Researcher: The target is a prolyl-tRNA synthetase associated domain-containing protein from Priestia megaterium, paired here with a 64-residue minibinder.

Target: MFSISEVYTIAPKKFSTSLQQGTYLALQQLNISFQRVDTDEAITMDDCTLINKRLNMKMVKTLFLCNRQQSSFYLFITKGDKPFRSKDFSSALNIARVSFAPEELMKEMLGTKIGAATVFSALLDKNNNVEIVFDKDVMSEEWYGCSDGTTTGYMKIKTEQIINDFLPYTNHKVSIIEV

Starting binder: SEEKIKEGVYRSTYFVYMIDDDDDAKDFIRKFFVPSSGLSKEEQEEATDRILKGAKEEIEEYRQ

Here is the predicted structure of the unmutated complex.
Amino acid sequence: MFSISEVYTIAPKKFSTSLQQGTYLALQQLNISFQRVDTDEAITMDDCTLINKRLNMKMVKTLFLCNRQQSSFYLFITKGDKPFRSKDFSSALNIARVSFAPEELMKEMLGTKIGAATVFSALLDKNNNVEIVFDKDVMSEEWYGCSDGTTTGYMKIKTEQIINDFLPYTNHKVSIIEV
Amino acid sequence: SEEKIKEGVYRSTYFVYMIDDDDDAKDFIRKFFVPSSGLSKEEQEEATDRILKGAKEEIEEYRQ
Repeated sequence: MFSISEVYTIAPKKFSTSLQQGTYLALQQLNISFQRVDTDEAITMDDCTLINKRLNMKMVKTLFLCNRQQSSFYLFITKGDKPFRSKDFSSALNIARVSFAPEELMKEMLGTKIGAATVFSALLDKNNNVEIVFDKDVMSEEWYGCSDGTTTGYMKIKTEQIINDFLPYTNHKVSIIEV
Repeated sequence: SEEKIKEGVYRSTYFVYMIDDDDDAKDFIRKFFVPSSGLSKEEQEEATDRILKGAKEEIEEYRQ
């Protein structure tokens, strides 16, 4: 049976990855409030539905994309219930068609793995090699639901604080597209 | 192997649900759920196709 904790408003006592730890330290430094849960490893659509229900949120979809040469990288944040089409993403940015970046680069560049992609990886992108791209529909949501960088920790934060406080703290600008 | 295909379906179904293009879904499955070594190119493509098919079947069952 898939287990989900009570809702907490304080950081975990132990961290499983350095990205997870960096995430909570940055939120503390920026005085950004959150609600979060600890979970079993989330794998299925039902697992994600239960997490969304516990936090009363709709988790965003976060995709790590690149060009064919693996010289341009994008972290695309869109609504969890919107289907992804690489053609639409590439057309909206007026670039050659992207594909999914390989797992090795997700680990190396973002400090995480598939299923745990998160905007908080911007903390690791010191040289701004990754362009942060938001679906306009995410920008209009009051609440931002996401992974904390793991497949066992999920959180809800005000969208405006992700955009106005967190991303500038990492020196990342926000690109906004309609898809 | 049948067990590897079944595991690939289980782990990939959520991601396939969120992708609206078969070529994008195959790109994802090939990169994350099919080994690039130990299989011929034909075997890799067959595994990719079988995983995609299984994931779509799970999605259809979920939607009921």

What is the site like?

Modeller: It is mostly loops, with some helix and strand. Target residues E41 to C48 form one patch, G80 to S86 another, and R97 to M106 a third, along with I114. Nothing here is measured in a lab: the structures are computed, and each effect is judged from the predicted interface. Every design is compared with the template, the best design so far.

Researcher: Take D24I with F32G, both in binder helix 2. D24 hydrogen-bonds to target S86 and forms a salt bridge with R97, while F32 rests against target P102, E103 and I114.

Modeller: The pair is predicted to weaken binding sharply, and no reliable bound arrangement emerges. Isoleucine cannot supply aspartate's polar bonds and glycine has no side chain, so either could be responsible.

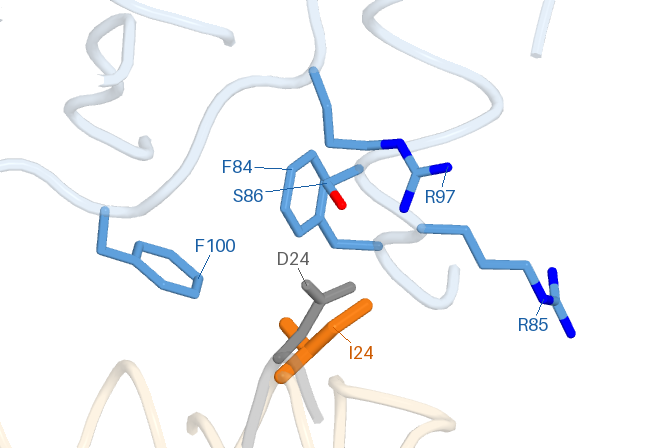
D24I near target S86, R97 and F100, with the old side chain gray, the new one orange and target residues blue. Only one of the repeated predictions is pictured each time, with dashes for its possible hydrogen bonds; a bond that most other predictions lack is treated as absent in the text.

Researcher: What about R11K with D24V? R11, in binder helix 1, pairs with target E41, and D24 holds target S86 and R97.

Modeller: These are expected to hurt badly, again leaving the binder's placement uncertain. Lysine keeps the positive charge, so I suspect the valine, which is nonpolar and suits helices poorly.

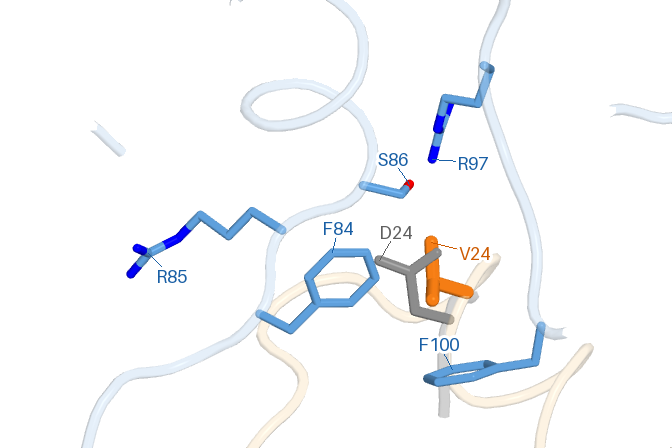
D24V beside target R85, S86 and R97.

Researcher: And I19A with F32W? I19, in the loop after binder helix 1, touches target F100. F32 meets target P102, E103 and I114.

Modeller: A steep loss of binding is predicted, with no trustworthy complex to inspect. Alanine may leave a gap, or tryptophan may be too bulky.

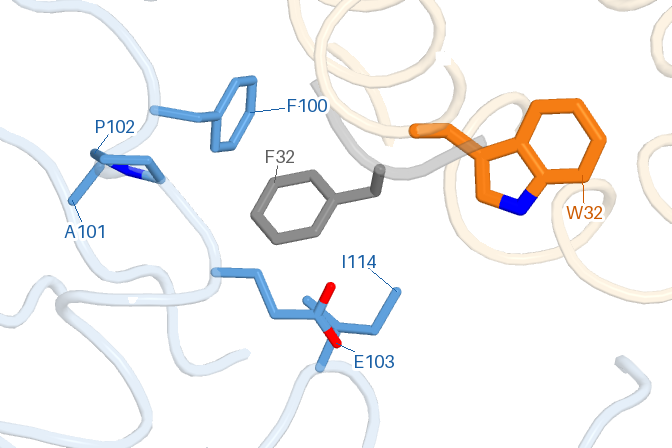
F32W laid onto the earlier design's pose, near target P102, E103 and I114.

Researcher: How about D23L with Y62L? Binder D23 only grazes target R97, and Y62, in helix 3, lies against target M45.

Modeller: This design is predicted to diminish binding. L23 has no lasting target contact, and L62 hardly reaches M45. Losing the ring's cover over that methionine may matter, as may losing a negative charge near an arginine.

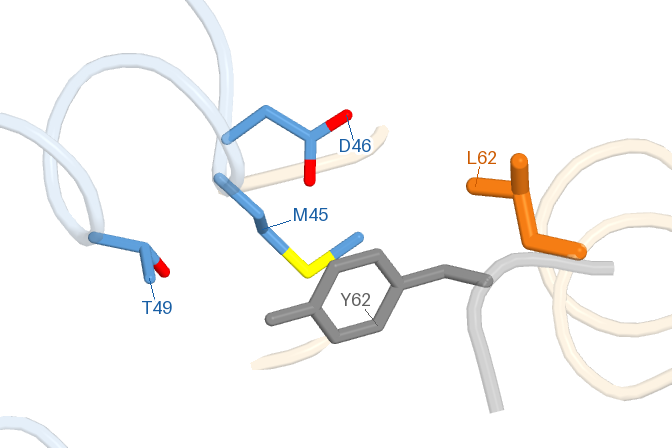
Y62L near target M45, D46 and T49.

Researcher: Consider Y10V with D27Q. Binder Y10 covers target I43 and T44, and D27 hydrogen-bonds to the backbone of target F100.

Modeller: Binding is predicted to weaken greatly, and the binder finds no dependable position. Valine offers less surface than tyrosine, and the longer glutamine may misplace the backbone bond.

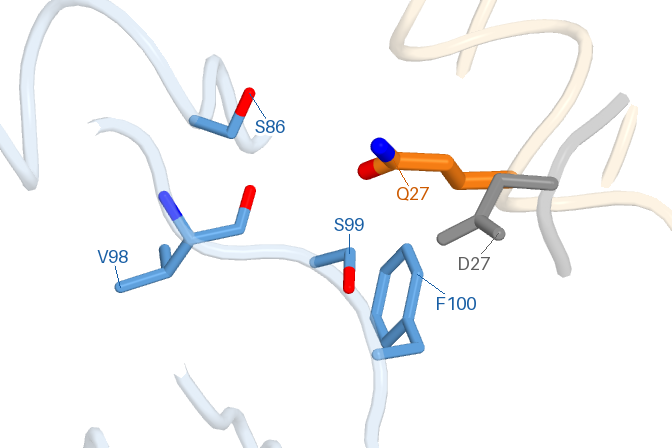
D27Q beside target V98, S99 and F100.

Researcher: What of Y10Q with Y17F? In binder helix 1, Y10 sits over target I43 and T44, and Y17 over target M45.

Modeller: They are expected to hurt. F17 still meets M45, but Q10 makes no consistent contact. That points tentatively to the lost ring at position 10, though the missing hydroxyl at 17 could contribute.

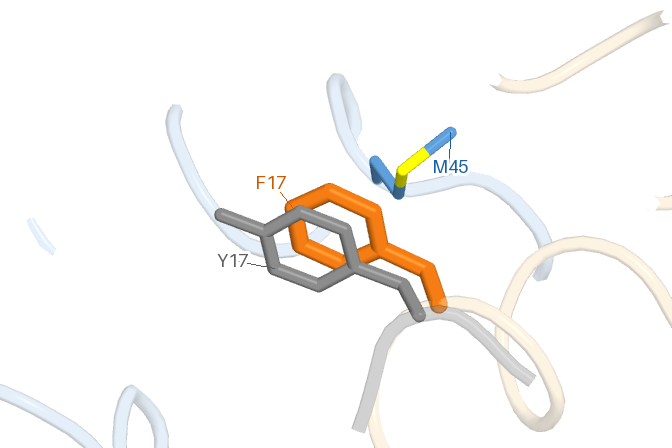
Y17F next to target M45.

Researcher: Then Y14K with F15H, in the same helix? Binder Y14 touches target M45 and C48, and F15 touches target I114 and G115.

Modeller: Together they are predicted to boost binding greatly, and this design becomes the template. K14 lies along target I43, T44 and M45 and hydrogen-bonds to the backbone of A42. H15 keeps I114, while binder R11 gains target I43 and binder F33 slips from I114. Lysine seems to suit this loop, with a carbon chain for packing and an amine for a backbone carbonyl, but the two edits share the credit.

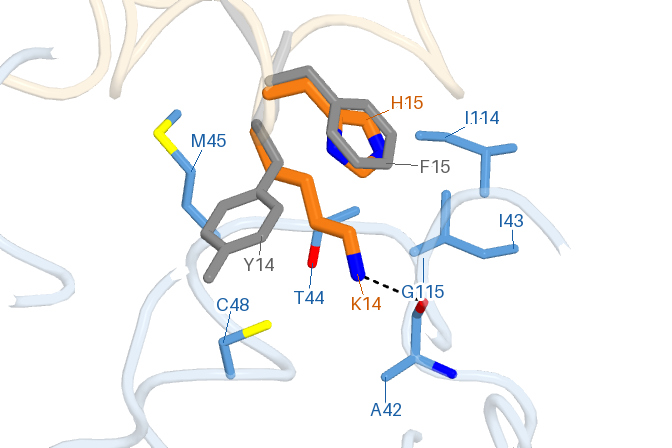
Y14K and F15H with target A42 to M45, C48, I114 and G115.

Researcher: With K14 and H15 in place, how do I19L and F32Y fare? Binder I19 contacts target F100, and F32 now contacts target P102, E103, M106 and I114.

Modeller: They are predicted to strengthen binding, so both join the template. L19 reaches target F84 as well as F100. Y32 exchanges P102 for F100 and adds a hydrogen bond to the backbone of target A101. Binder M18 shifts from target K61 to D81, K82 and P83, and binder D20 loses its backbone bond to F84. Both edits plausibly refine the fit while preserving nonpolar bulk.

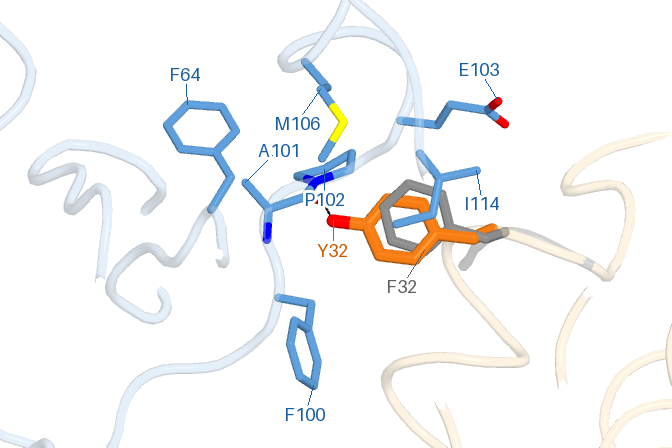
F32Y among target F100, A101, E103, M106 and I114.

Researcher: What happens with F28P and K31L? Binder F28 leans on target F100 and I114, and K31 hydrogen-bonds to the F100 backbone.

Modeller: The prediction is much weaker binding, with no credible docking. Proline probably disrupts binder helix 2, and leucine's side chain cannot make lysine's hydrogen bond.

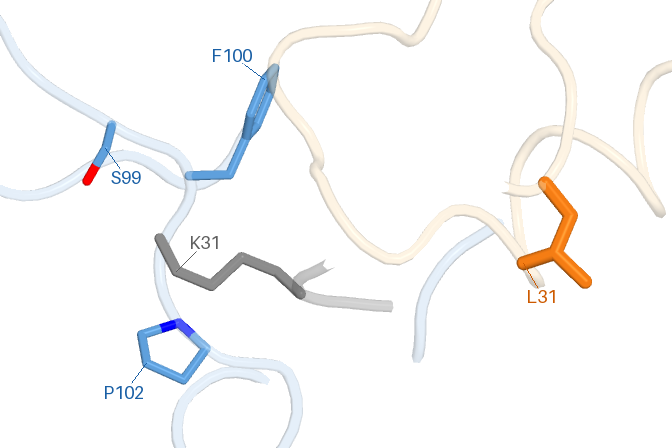
K31L laid onto the earlier design's pose, near target S99, F100 and P102.

Researcher: And K14A with M18Q? Binder K14 runs along target A42 to M45. M18 touches target D81, K82 and P83, and bonds backbone to backbone with F84.

Modeller: These are expected to hurt. A14 retains T44 and M45 but loses I43 and the A42 bond. Q18 keeps the F84 bond, trading its other contacts for target K61 and a hydrogen bond to the G80 backbone. That new bond apparently cannot offset the losses.

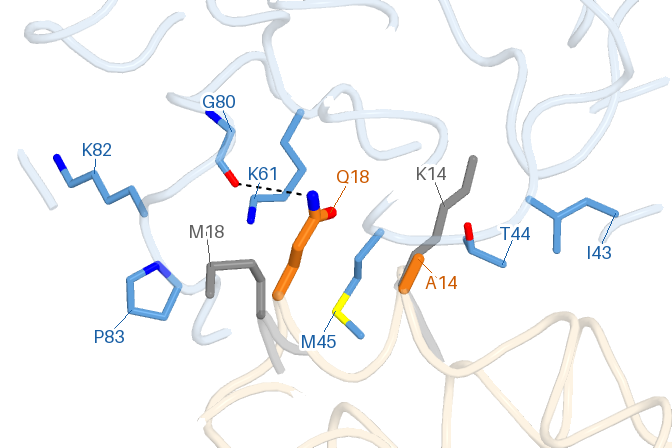
M18Q and K14A with target I43, T44, M45, K61 and G80.

Researcher: How about L19Q with Y62F? Binder L19 nestles against target F84 and F100, and Y62 against target M45.

Modeller: This pair is predicted to diminish binding severely. F62 keeps M45 and adds target D46, but Q19 only brushes the phenylalanines, and binder D24 loses its salt bridge to target R97. A polar amide against aromatic rings seems the likelier problem.

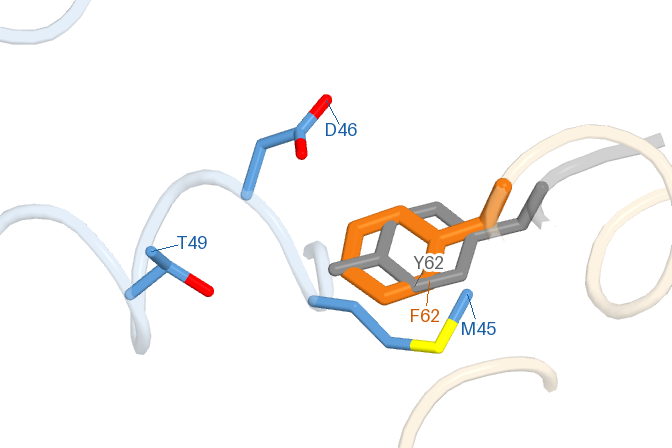
Y62F near target M45, D46 and T49.

Researcher: What about M18W with Y32N? Binder M18 spans target D81 to F84. Y32 touches target F100, E103, M106 and I114 and bonds to A101.

Modeller: Predicted binding weakens substantially. W18 loses K82, and N32 retains only I114. Asparagine looks too short to fill the ring's space, though the tryptophan may also cost something.

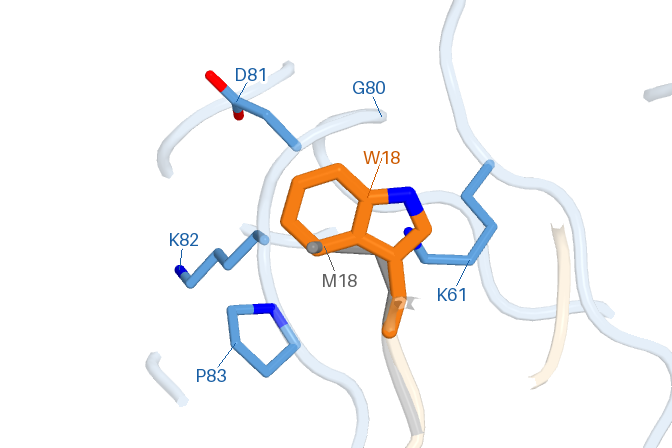
M18W beside target D81, K82 and P83.

Researcher: Consider D27N with F33E. Binder D27 contacts target S99 and F100, bonding to the latter's backbone, while F33 just skims target I114.

Modeller: They are expected to hurt a great deal, and no convincing complex forms. Asparagine may replace the charged hydrogen-bond acceptor poorly. F33 could also support the binder's own fold, which its scant target contact would not reveal.

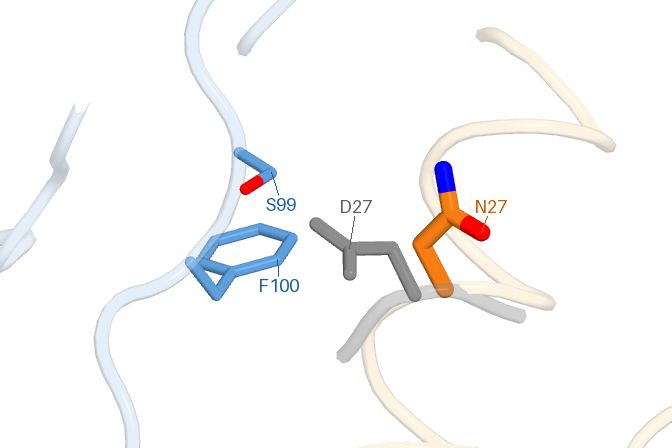
D27N next to target S99 and F100.

Researcher: And L19I with F28A? Binder L19 meets target F84 and F100, and F28 meets target F100 and I114.

Modeller: The design is predicted to weaken binding. Both new residues keep only F100, and binder Y32 loses target M106. Thinner coverage of this nonpolar surface is the probable cause.

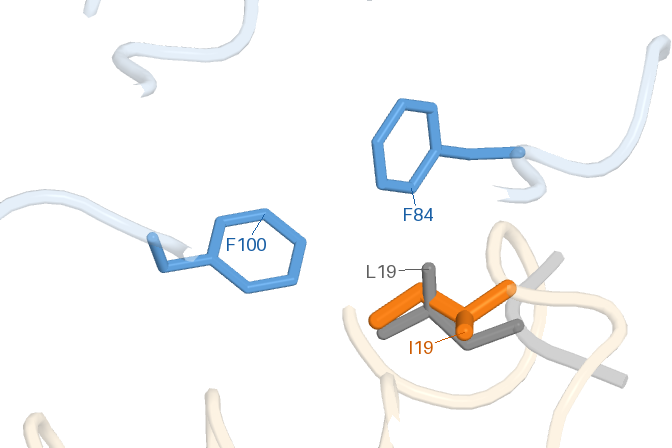
L19I with target F84 and F100.

Researcher: Suppose L19I comes with D24A instead. Binder L19 has those same phenylalanines, and D24 bonds to target S86 and R97.

Modeller: That is predicted to diminish binding sharply. I19 again misses F84, and A24 loses both partners, scarcely touching target F100. With L19I common to both designs, D24A appears costlier than F28A, presumably because a whole polar network disappears.

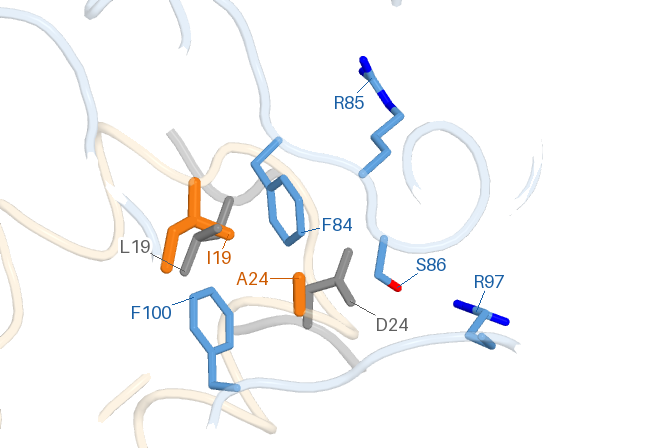
D24A and L19I with target F84, S86, R97 and F100.

Researcher: What of L19V with Y62N? Binder L19 contacts target F84 and F100, and Y62 covers target M45.

Modeller: Expect these to hurt heavily. V19 loses F100 and only grazes F84, while N62 makes marginal contact with M45. Both side chains are probably too small for their nonpolar partners.

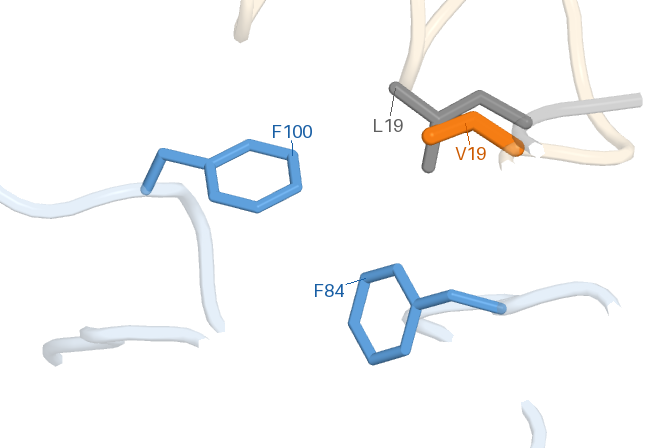
L19V near target F84 and F100.

Researcher: How do K14Y and M18W fare? Binder K14 follows target A42 to M45, and M18 follows target D81 to F84.

Modeller: They are predicted to weaken binding greatly. Y14 regains target C48 but gives up I43 and the A42 bond, and W18 again loses K82. Flexible chains may follow these loops better than rigid rings, though neither edit is isolated.

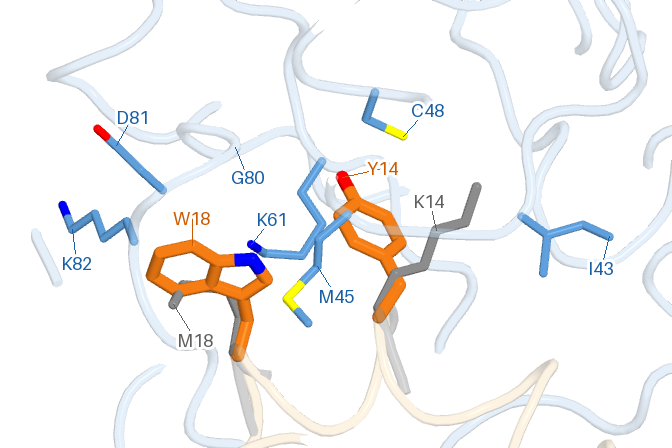
M18W and K14Y with target I43, M45, C48, D81 and K82.

Researcher: And Y10M with L19E? Binder Y10 rests on target I43 and T44, and L19 on target F84 and F100.

Modeller: A large drop in binding is predicted, with no reliable placement. Burying glutamate's charge against two phenylalanines is likely costly, and methionine may not replace tyrosine's flat face.

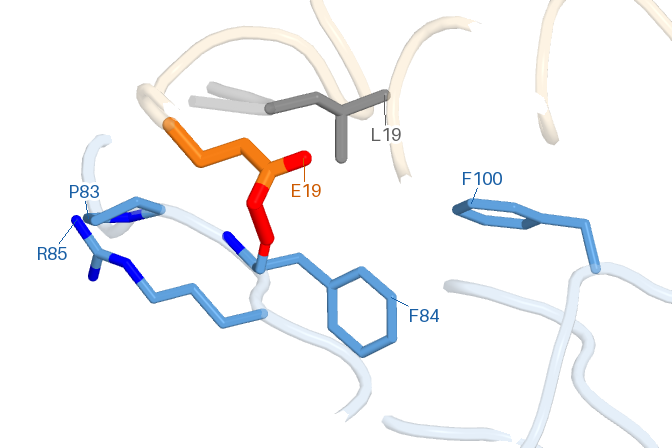
L19E near target F84 and F100.

Researcher: Which design is best overall?

Modeller: The one carrying Y14K, F15H, I19L and F32Y. It is predicted to bind far better than the start, with a confidently modelled interface.

Final binder: SEEKIKEGVYRSTKHVYMLDDDDDAKDFIRKYFVPSSGLSKEEQEEATDRILKGAKEEIEEYRQ

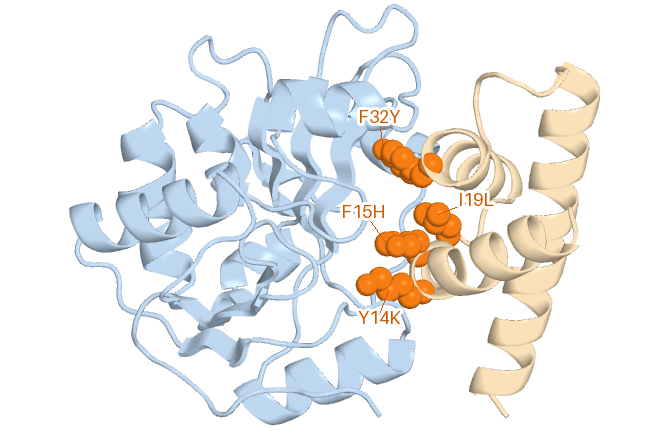
The final complex, with the target pale blue, the binder pale orange and side chains that differ from the start as orange spheres.

Researcher: So what does this target want from a binder?

Modeller: Edits came in pairs, so individual preferences are inferences. The predictions favor nonpolar cover for target F84, F100 and I114: leucine at binder position 19, phenylalanine at 28, and at 32 a tyrosine that also bonds to the target backbone. Histidine at binder position 15 sits alongside.

Along target E41 to M45, they favor a slender lysine at binder position 14, with R11 providing a salt bridge and tyrosines at 10, 17 and 62 providing surface. Binder M18 suits the target loop from D81 to F84.

Among polar contacts, binder D24 has the clearest support, linking target S86 and R97. Binder D20 and D21 pair with target R85 and R97, though neither is varied, and binder D27 and K31 bond to the target F100 backbone.

The predictions argue against nonpolar residues at binder position 24, small or polar ones at 19, tryptophan at 18, much smaller or bulkier side chains at 32, losing the ring at 10, and proline within helix 2.